User: The target is a DUF2383 domain-containing protein from Spirosomataceae.

Target sequence: MEKHQEIIEVLNELIEINISRLEGYQKATTDVFDEDLKVLFEGMVNESTLFENQIADFVISLGGEPAKDCTFVGKIHQIWIDFKAAVSANNRHAILSSCEFGDEQAILAYDAILEIDEVQKTPELQRFLSGQRQAIDESLKIIRSLLHATHNADAELETLRNQEN

Starting binder: SRLKRRAMKMFAKTLTKLRPADIERILEKFLEHFKDDIELLEDFIDLLELVAEEAEEEGNEELLEITLSFIERTKRILEEVKAQ

Backbone model:
Amino acid sequence: MEKHQEIIEVLNELIEINISRLEGYQKATTDVFDEDLKVLFEGMVNESTLFENQIADFVISLGGEPAKDCTFVGKIHQIWIDFKAAVSANNRHAILSSCEFGDEQAILAYDAILEIDEVQKTPELQRFLSGQRQAIDESLKIIRSLLHATHNADAELETLRNQEN
Amino acid sequence: SRLKRRAMKMFAKTLTKLRPADIERILEKFLEHFKDDIELLEDFIDLLELVAEEAEEEGNEELLEITLSFIERTKRILEEVKAQ
Repeated sequence: MEKHQEIIEVLNELIEINISRLEGYQKATTDVFDEDLKVLFEGMVNESTLFENQIADFVISLGGEPAKDCTFVGKIHQIWIDFKAAVSANNRHAILSSCEFGDEQAILAYDAILEIDEVQKTPELQRFLSGQRQAIDESLKIIRSLLHATHNADAELETLRNQEN
Repeated sequence: SRLKRRAMKMFAKTLTKLRPADIERILEKFLEHFKDDIELLEDFIDLLELVAEEAEEEGNEELLEITLSFIERTKRILEEVKAQ
């Protein structure tokens, strides 16, 4: 029991993180109007669903019980997404910014867990989790690229508006 | 857990950047969602305490007053739910 207890606990934290991430992207899909973003966000939902399932299999192999719910911060994040979508003049930018925050939280969680001694002593697990972290990081880069494009467009419109007066 | 506290601290910093009226609105929405769940209410108090800490560090008295009001209100609701 205690032999695998620490690893099971940290893996369950990553299950909860991936549930938080997929539910956040589900909320974002509901709130956004842009069809290109709905398709992208559904991809992120599928990504974290896969990661949750992969981690759950590992937990079961260690004799543990996989976590089944998101984190408290995940629940806050879903409410935050609804709020920002409702109050922001730029719906696309507000939702993308909220998704960026969520992905950053997921990466921070992976980084913290990858530094744990018992994980570093388990090369298969370390490689497995590093791969998931890398995939989330690539998804975050896509979100940031879309934010950069949105921000630049808004800045140009603001400049043009000021010049016309 | 340490991950939970880190995530809440990062979110608290995000909240401190909102206008006071927006802060009141979002905190009200959180409370409405959590009002019947003891564990969520306890976690919400922890979040609010981190917001208060950030408000103090930034010298933001208006945010601090709003946050302290929500802490008091949330603690009352928590006690009412526990009494049921």

Every structure and binding effect here is computed, not measured.

Is the binder replacement L3->F predicted to weaken or strengthen association with the target?

Reply: It strengthens the predicted association, and this mutant becomes the current lead. Phenylalanine keeps leucine's contacts with target E13, A109 and I113 and also reaches A112, so the larger ring probably covers more nonpolar surface.

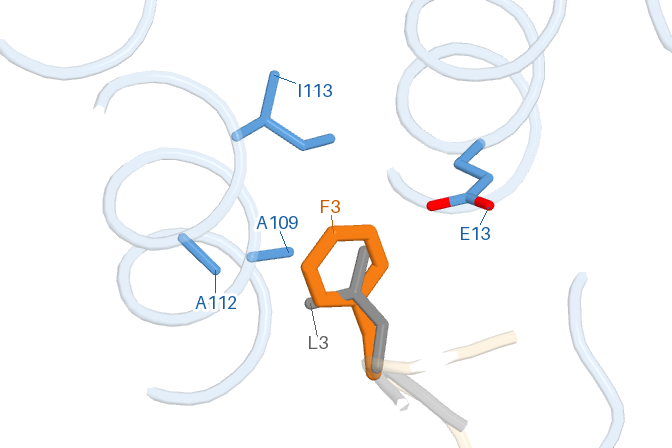
L3->F beside target E13, A109, A112 and I113, with the old side chain gray, the new one orange and target residues blue. Dashes in these pictures mark polar contacts in a single prediction; the text counts only contacts that most of the models share.

User: Do S1->N, F30->Y and F34->L weaken or strengthen modelled binding?

Reply: They weaken it greatly, leaving no reliable pose. In the current lead, S1 only grazes target E13, but F30 and F34 on helix 2 cover target I76 and I79, with F34 also meeting F72. Disturbing that hydrophobic cluster may be the cost.

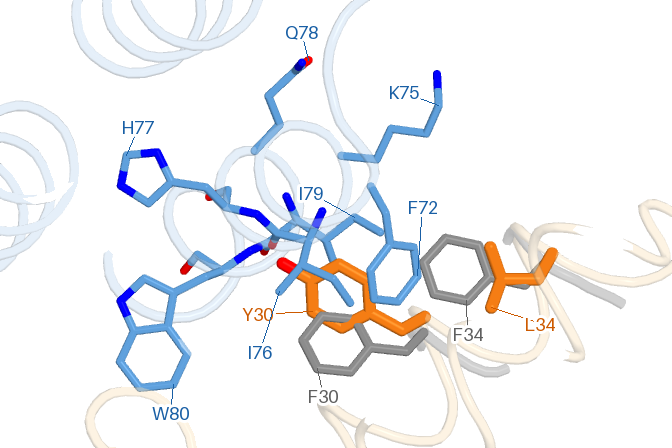
F30->Y and F34->L, laid onto the earlier design's pose, near target F72, I76 and I79.

User: Might L15->Y, F34->Y and F44->M make this a weaker binder in the predictions?

Reply: Yes, a far weaker one, with no dependable placement. Binder L15 normally rests on target W80, and F44 brushes target F72. Tyrosines at 15 and 34 may push hydroxyls into nonpolar surroundings.

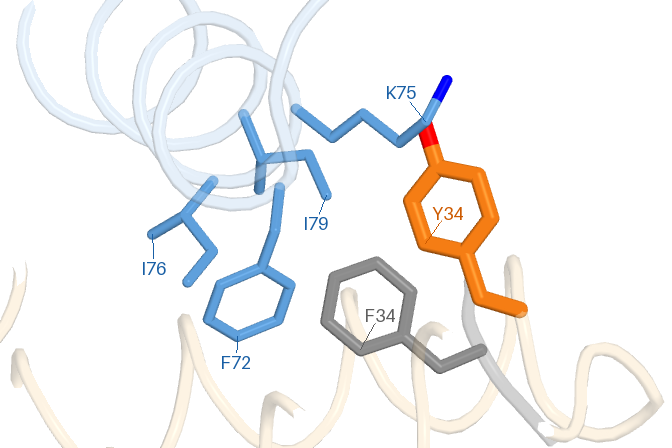
F34->Y beside target F72, K75, I76 and I79.

User: Is predicted binding impaired by R6->M, F11->I and F30->I?

Reply: Yes, impaired. F11 on helix 1 lies against target I76, W80 and F101, whereas isoleucine meets V73 and I76, giving up the aromatic partners. That loss is a plausible cause, since binder I30 retains target I76 and I79, and position 6 loses only a glancing touch on target L108.

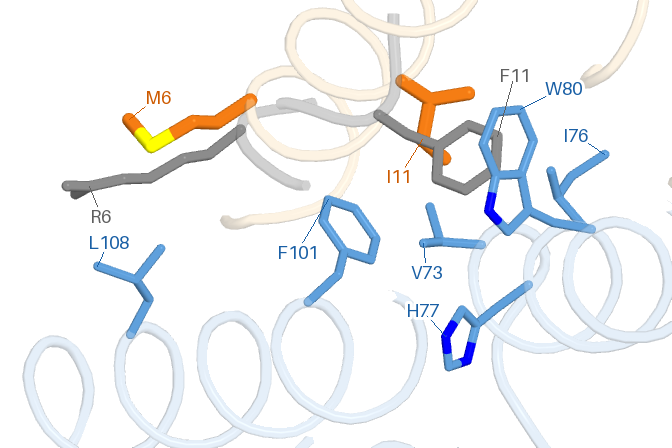
F11->I and R6->M with target V73, I76, W80, F101 and L108.

User: Is computed binding enhanced by F11->V, L15->M and L18->M?

Reply: No, sharply diminished. Both methionines keep contact with target W80, and M18, in a loop, adds target F83. The small valine at 11 hardly reaches the target, probably leaving a gap in place of the ring.

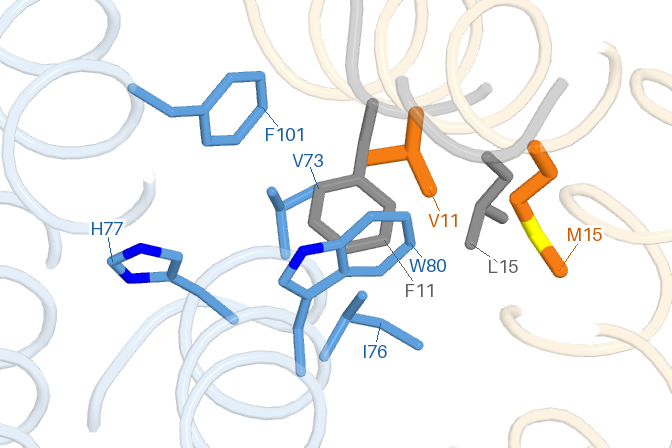
F11->V and L15->M near target I76, W80 and F101.

User: Relative to the current lead, is the mutant with S1->Y, D22->V and D43->W expected to be tighter or looser?

Reply: Much looser in the prediction, and its pose is uncertain. Binder D22 ordinarily touches target F83, and D43 on helix 3 touches target F72. Hydrophobic replacements might seem suited to those rings, so the contacts don't explain the result.

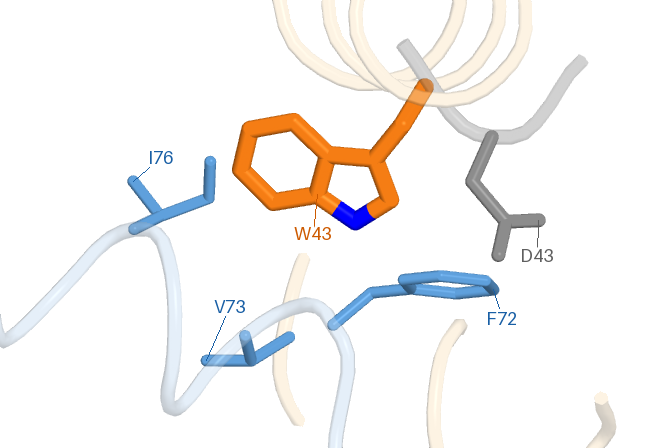
D43->W beside target F72, V73 and I76.

User: Do F3->G, M8->Y and F30->Y weaken or strengthen the predicted association?

Reply: They weaken it severely, and no trustworthy arrangement emerges. Glycine removes the side chain covering target A109, A112 and I113 and can destabilize a helix. The tyrosines might also crowd target F72 and I76.

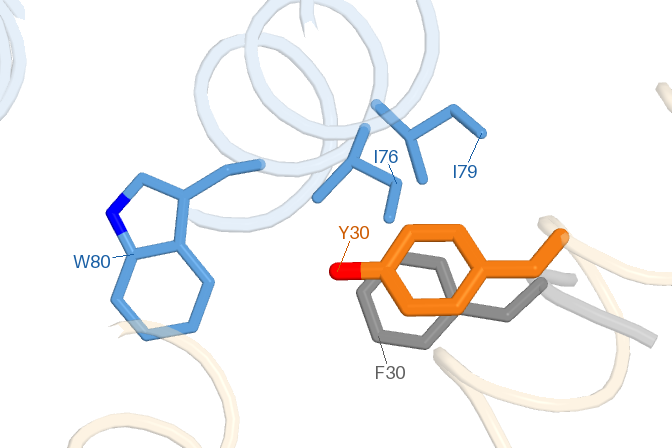
F30->Y near target I76, I79 and W80.

User: Do F30->Q, D43->E and L47->E weaken or strengthen computed binding?

Reply: They weaken it greatly, with no clear docking position. Binder F30 and L47 both contact target I76 in the current lead, along with I79 and F72 respectively. Burying polar or charged groups against that greasy surface is probably costly.

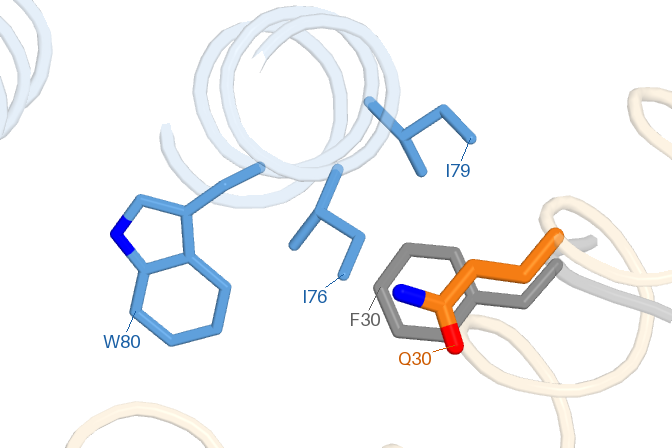
F30->Q near target I76, I79 and W80.

User: Could you tell me if F3->L, M8->I and F11->Y give a weaker predicted binder?

Reply: Yes, a weaker one. Leucine at 3 gives up target A112, while isoleucine at 8 keeps target F72. Tyrosine at 11 retains phenylalanine's partners and hydrogen-bonds to target H77, but the added bond does not rescue the combination.

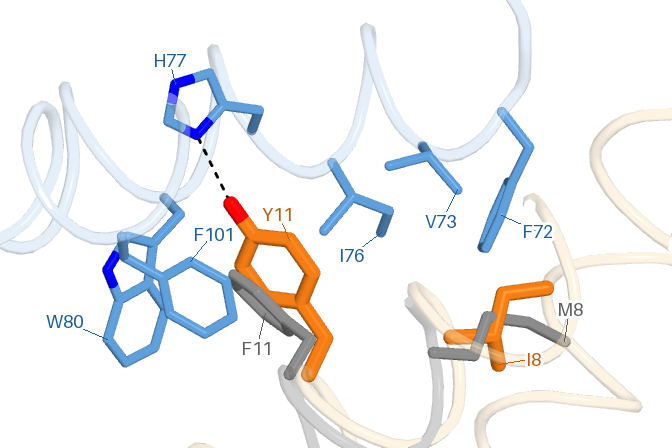
F11->Y and M8->I with target F72, I76, H77, W80 and F101.

User: Is modelled binding impaired by F11->Y, F30->H and L40->F?

Reply: Yes, heavily. Binder position 40 extends from target K75 to F72 and I76, and binder D37 gains a salt bridge to K75. However, binder F34 loses F72 and I76, and position 11 loses target F101. The new ring at 40 may displace existing packing, while histidine at 30 brings polarity to target I76 and I79.

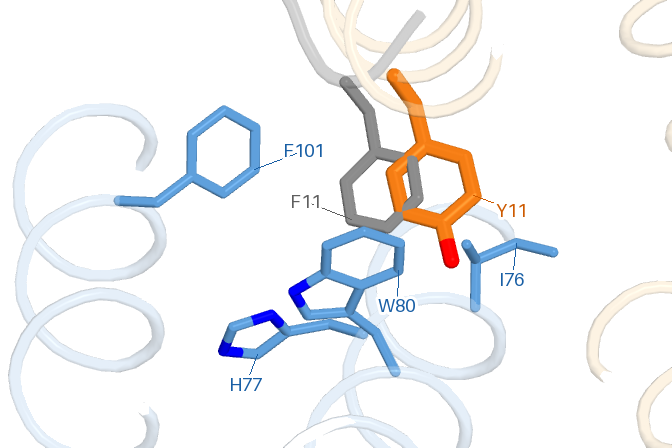
F11->Y beside target I76, H77, W80 and F101.

User: Is predicted binding enhanced by F11->Q alone?

Reply: No, greatly diminished. Glutamine keeps target I76 but loses W80 and F101. This mutant isolates position 11 and suggests that a ring against those aromatic residues anchors the interface.

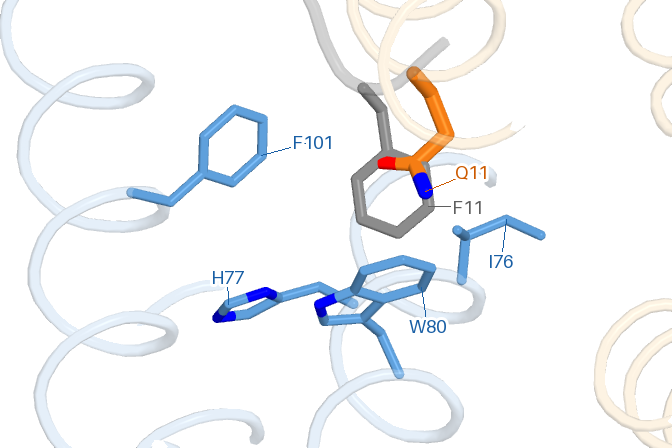
F11->Q beside target I76, W80 and F101.

User: Against the current lead, do F11->Y, D43->T and L47->N give tighter or looser computed binding?

Reply: Far looser, without a credible pose from which to read new contacts. Asparagine replaces a leucine lying on target F72 and I76, and tyrosine adds a hydroxyl at the aromatic anchor. Extra polarity at either site could be responsible.

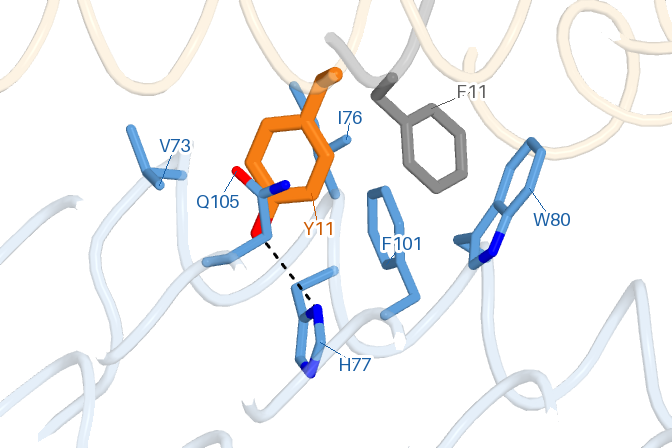
F11->Y among target I76, H77, W80, F101 and Q105.

User: Do T14->Q, I26->L and F44->Y weaken or strengthen the modelled association?

Reply: They strengthen it, and all three join F3 in the current lead. Glutamine at 14 reaches target F101 as well as W80, perhaps thanks to its length. Leucine at 26 keeps target W80 and F83 but drops I79, and position 44 still only skims target F72. Elsewhere, binder R2 gains a salt bridge to target E13, and binder M10 meets target L108. No single replacement can take the credit.

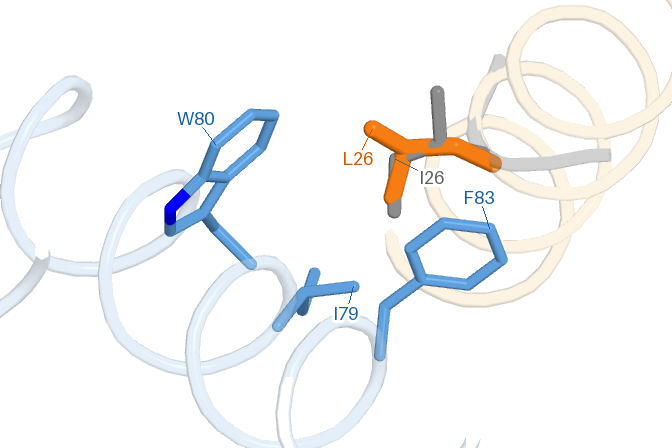
I26->L beside target I79, W80 and F83.

User: Do F3->L, A7->L and M10->E weaken or strengthen predicted binding?

Reply: They strengthen it, making this mutant the current lead. Position 7 shifts from target V73 to Q105, where it packs and forms a backbone hydrogen bond. Position 3 gives up target A112 and I113, and position 10 keeps only target F101. Target E13 trades its salt bridge for a hydrogen bond with binder S1, while binder M8 and F11 gain target V73 and H77 respectively. Helix 1 may be settling differently, offsetting the losses.

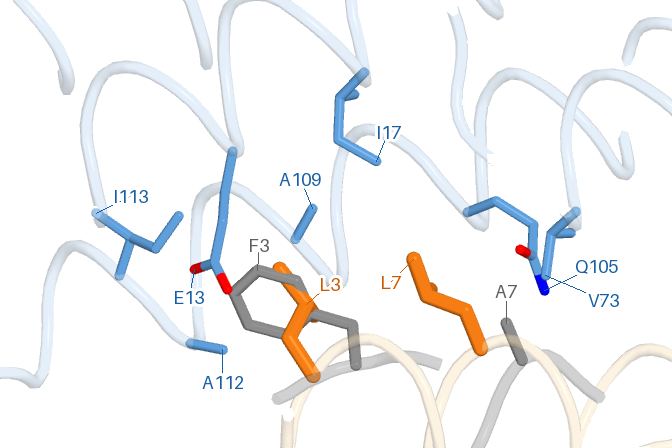
F3->L and A7->L with target E13, V73, Q105 and A109.

User: Might D22->N, L26->F and K29->Y make the binder weaker in the predictions?

Reply: Yes, weaker. Both new rings add target I79, and tyrosine also reaches target D82, while position 22 nearly lets go of target F83. Binder F34 loses target F72 and I76, suggesting that extra bulk on helix 2 unseats a useful neighbour.

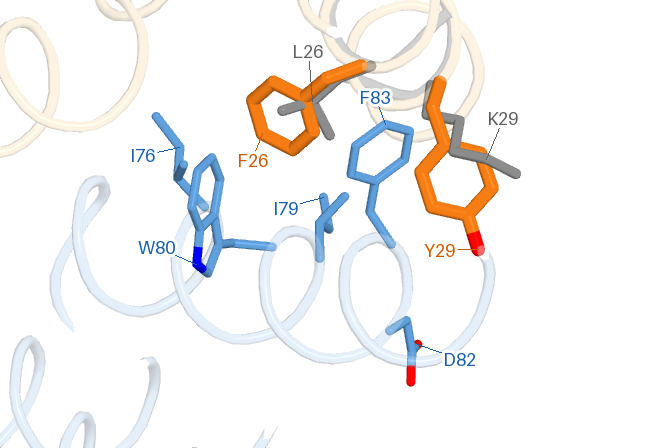
L26->F and K29->Y near target I79, W80, D82 and F83.

User: Is computed binding impaired by L7->D, L18->F and F30->Y?

Reply: Yes, severely. Phenylalanine at 18 spreads from target W80 to F83, K84 and V87, and tyrosine at 30 hydrogen-bonds to the backbone of target I76. Yet aspartate at 7 leaves target Q105 for V73, and the contacts recently gained by binder S1, M8 and F11 disappear. Aspartate, charged and a poor helix former, may upset helix 1, though its effect is not isolated.

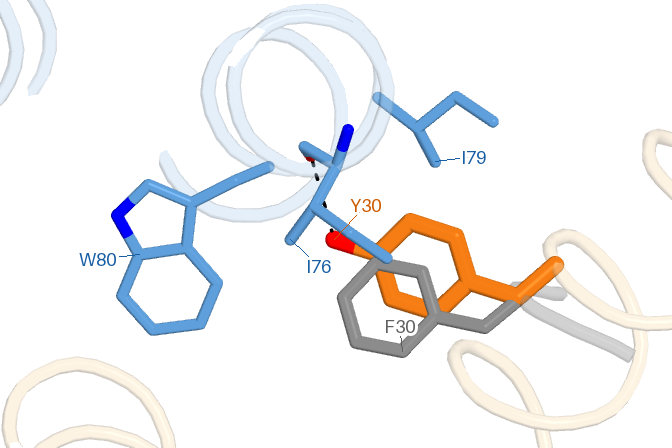
F30->Y beside target I76, I79 and W80.

User: Which design is best overall?

Reply: The one carrying A7->L, M10->E, T14->Q, I26->L and F44->Y, with position 3 back at leucine. It is predicted to bind far better than the starting design, with a confidently modelled interface.

Final sequence: SRLKRRLMKEFAKQLTKLRPADIERLLEKFLEHFKDDIELLEDYIDLLELVAEEAEEEGNEELLEITLSFIERTKRILEEVKAQ

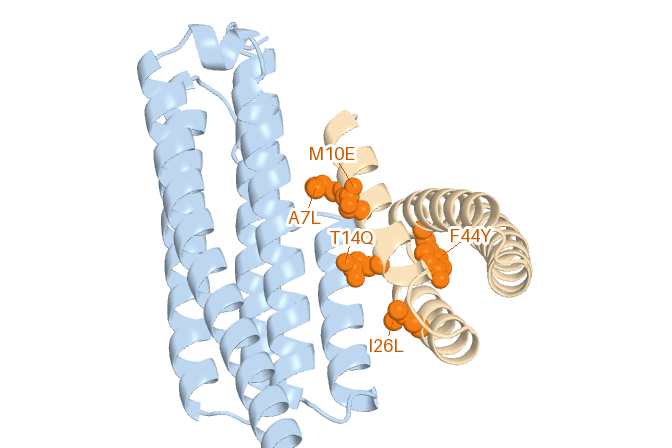
The whole final complex, with the target pale blue, the binder pale orange and side chains that differ from the start as orange spheres.

User: What does this target want from a binder?

Reply: The predictions favor well-fitted hydrophobic cover over target F72, I76, I79, W80, F83 and F101. The clearest preference is phenylalanine at binder position 11, against W80 and F101. They also favor keeping binder F30, F34 and L47 around target I76, and leucines at 15, 18 and 26 on target W80, though that evidence comes from combined replacements.

On helix 1, phenylalanine at 3 helps by itself, but leucine serves alongside binder L7 and E10, with L7 reaching target Q105. Polar binder residues E10 and Q14 are accommodated beside target F101.

The predictions argue against small or polar side chains at 11, added polarity in the hydrophobic cluster, and bulky additions that pull binder F34 off its partners. Every mutant with tyrosine at 11, 30 or 34 fares worse, even when it gains a hydrogen bond.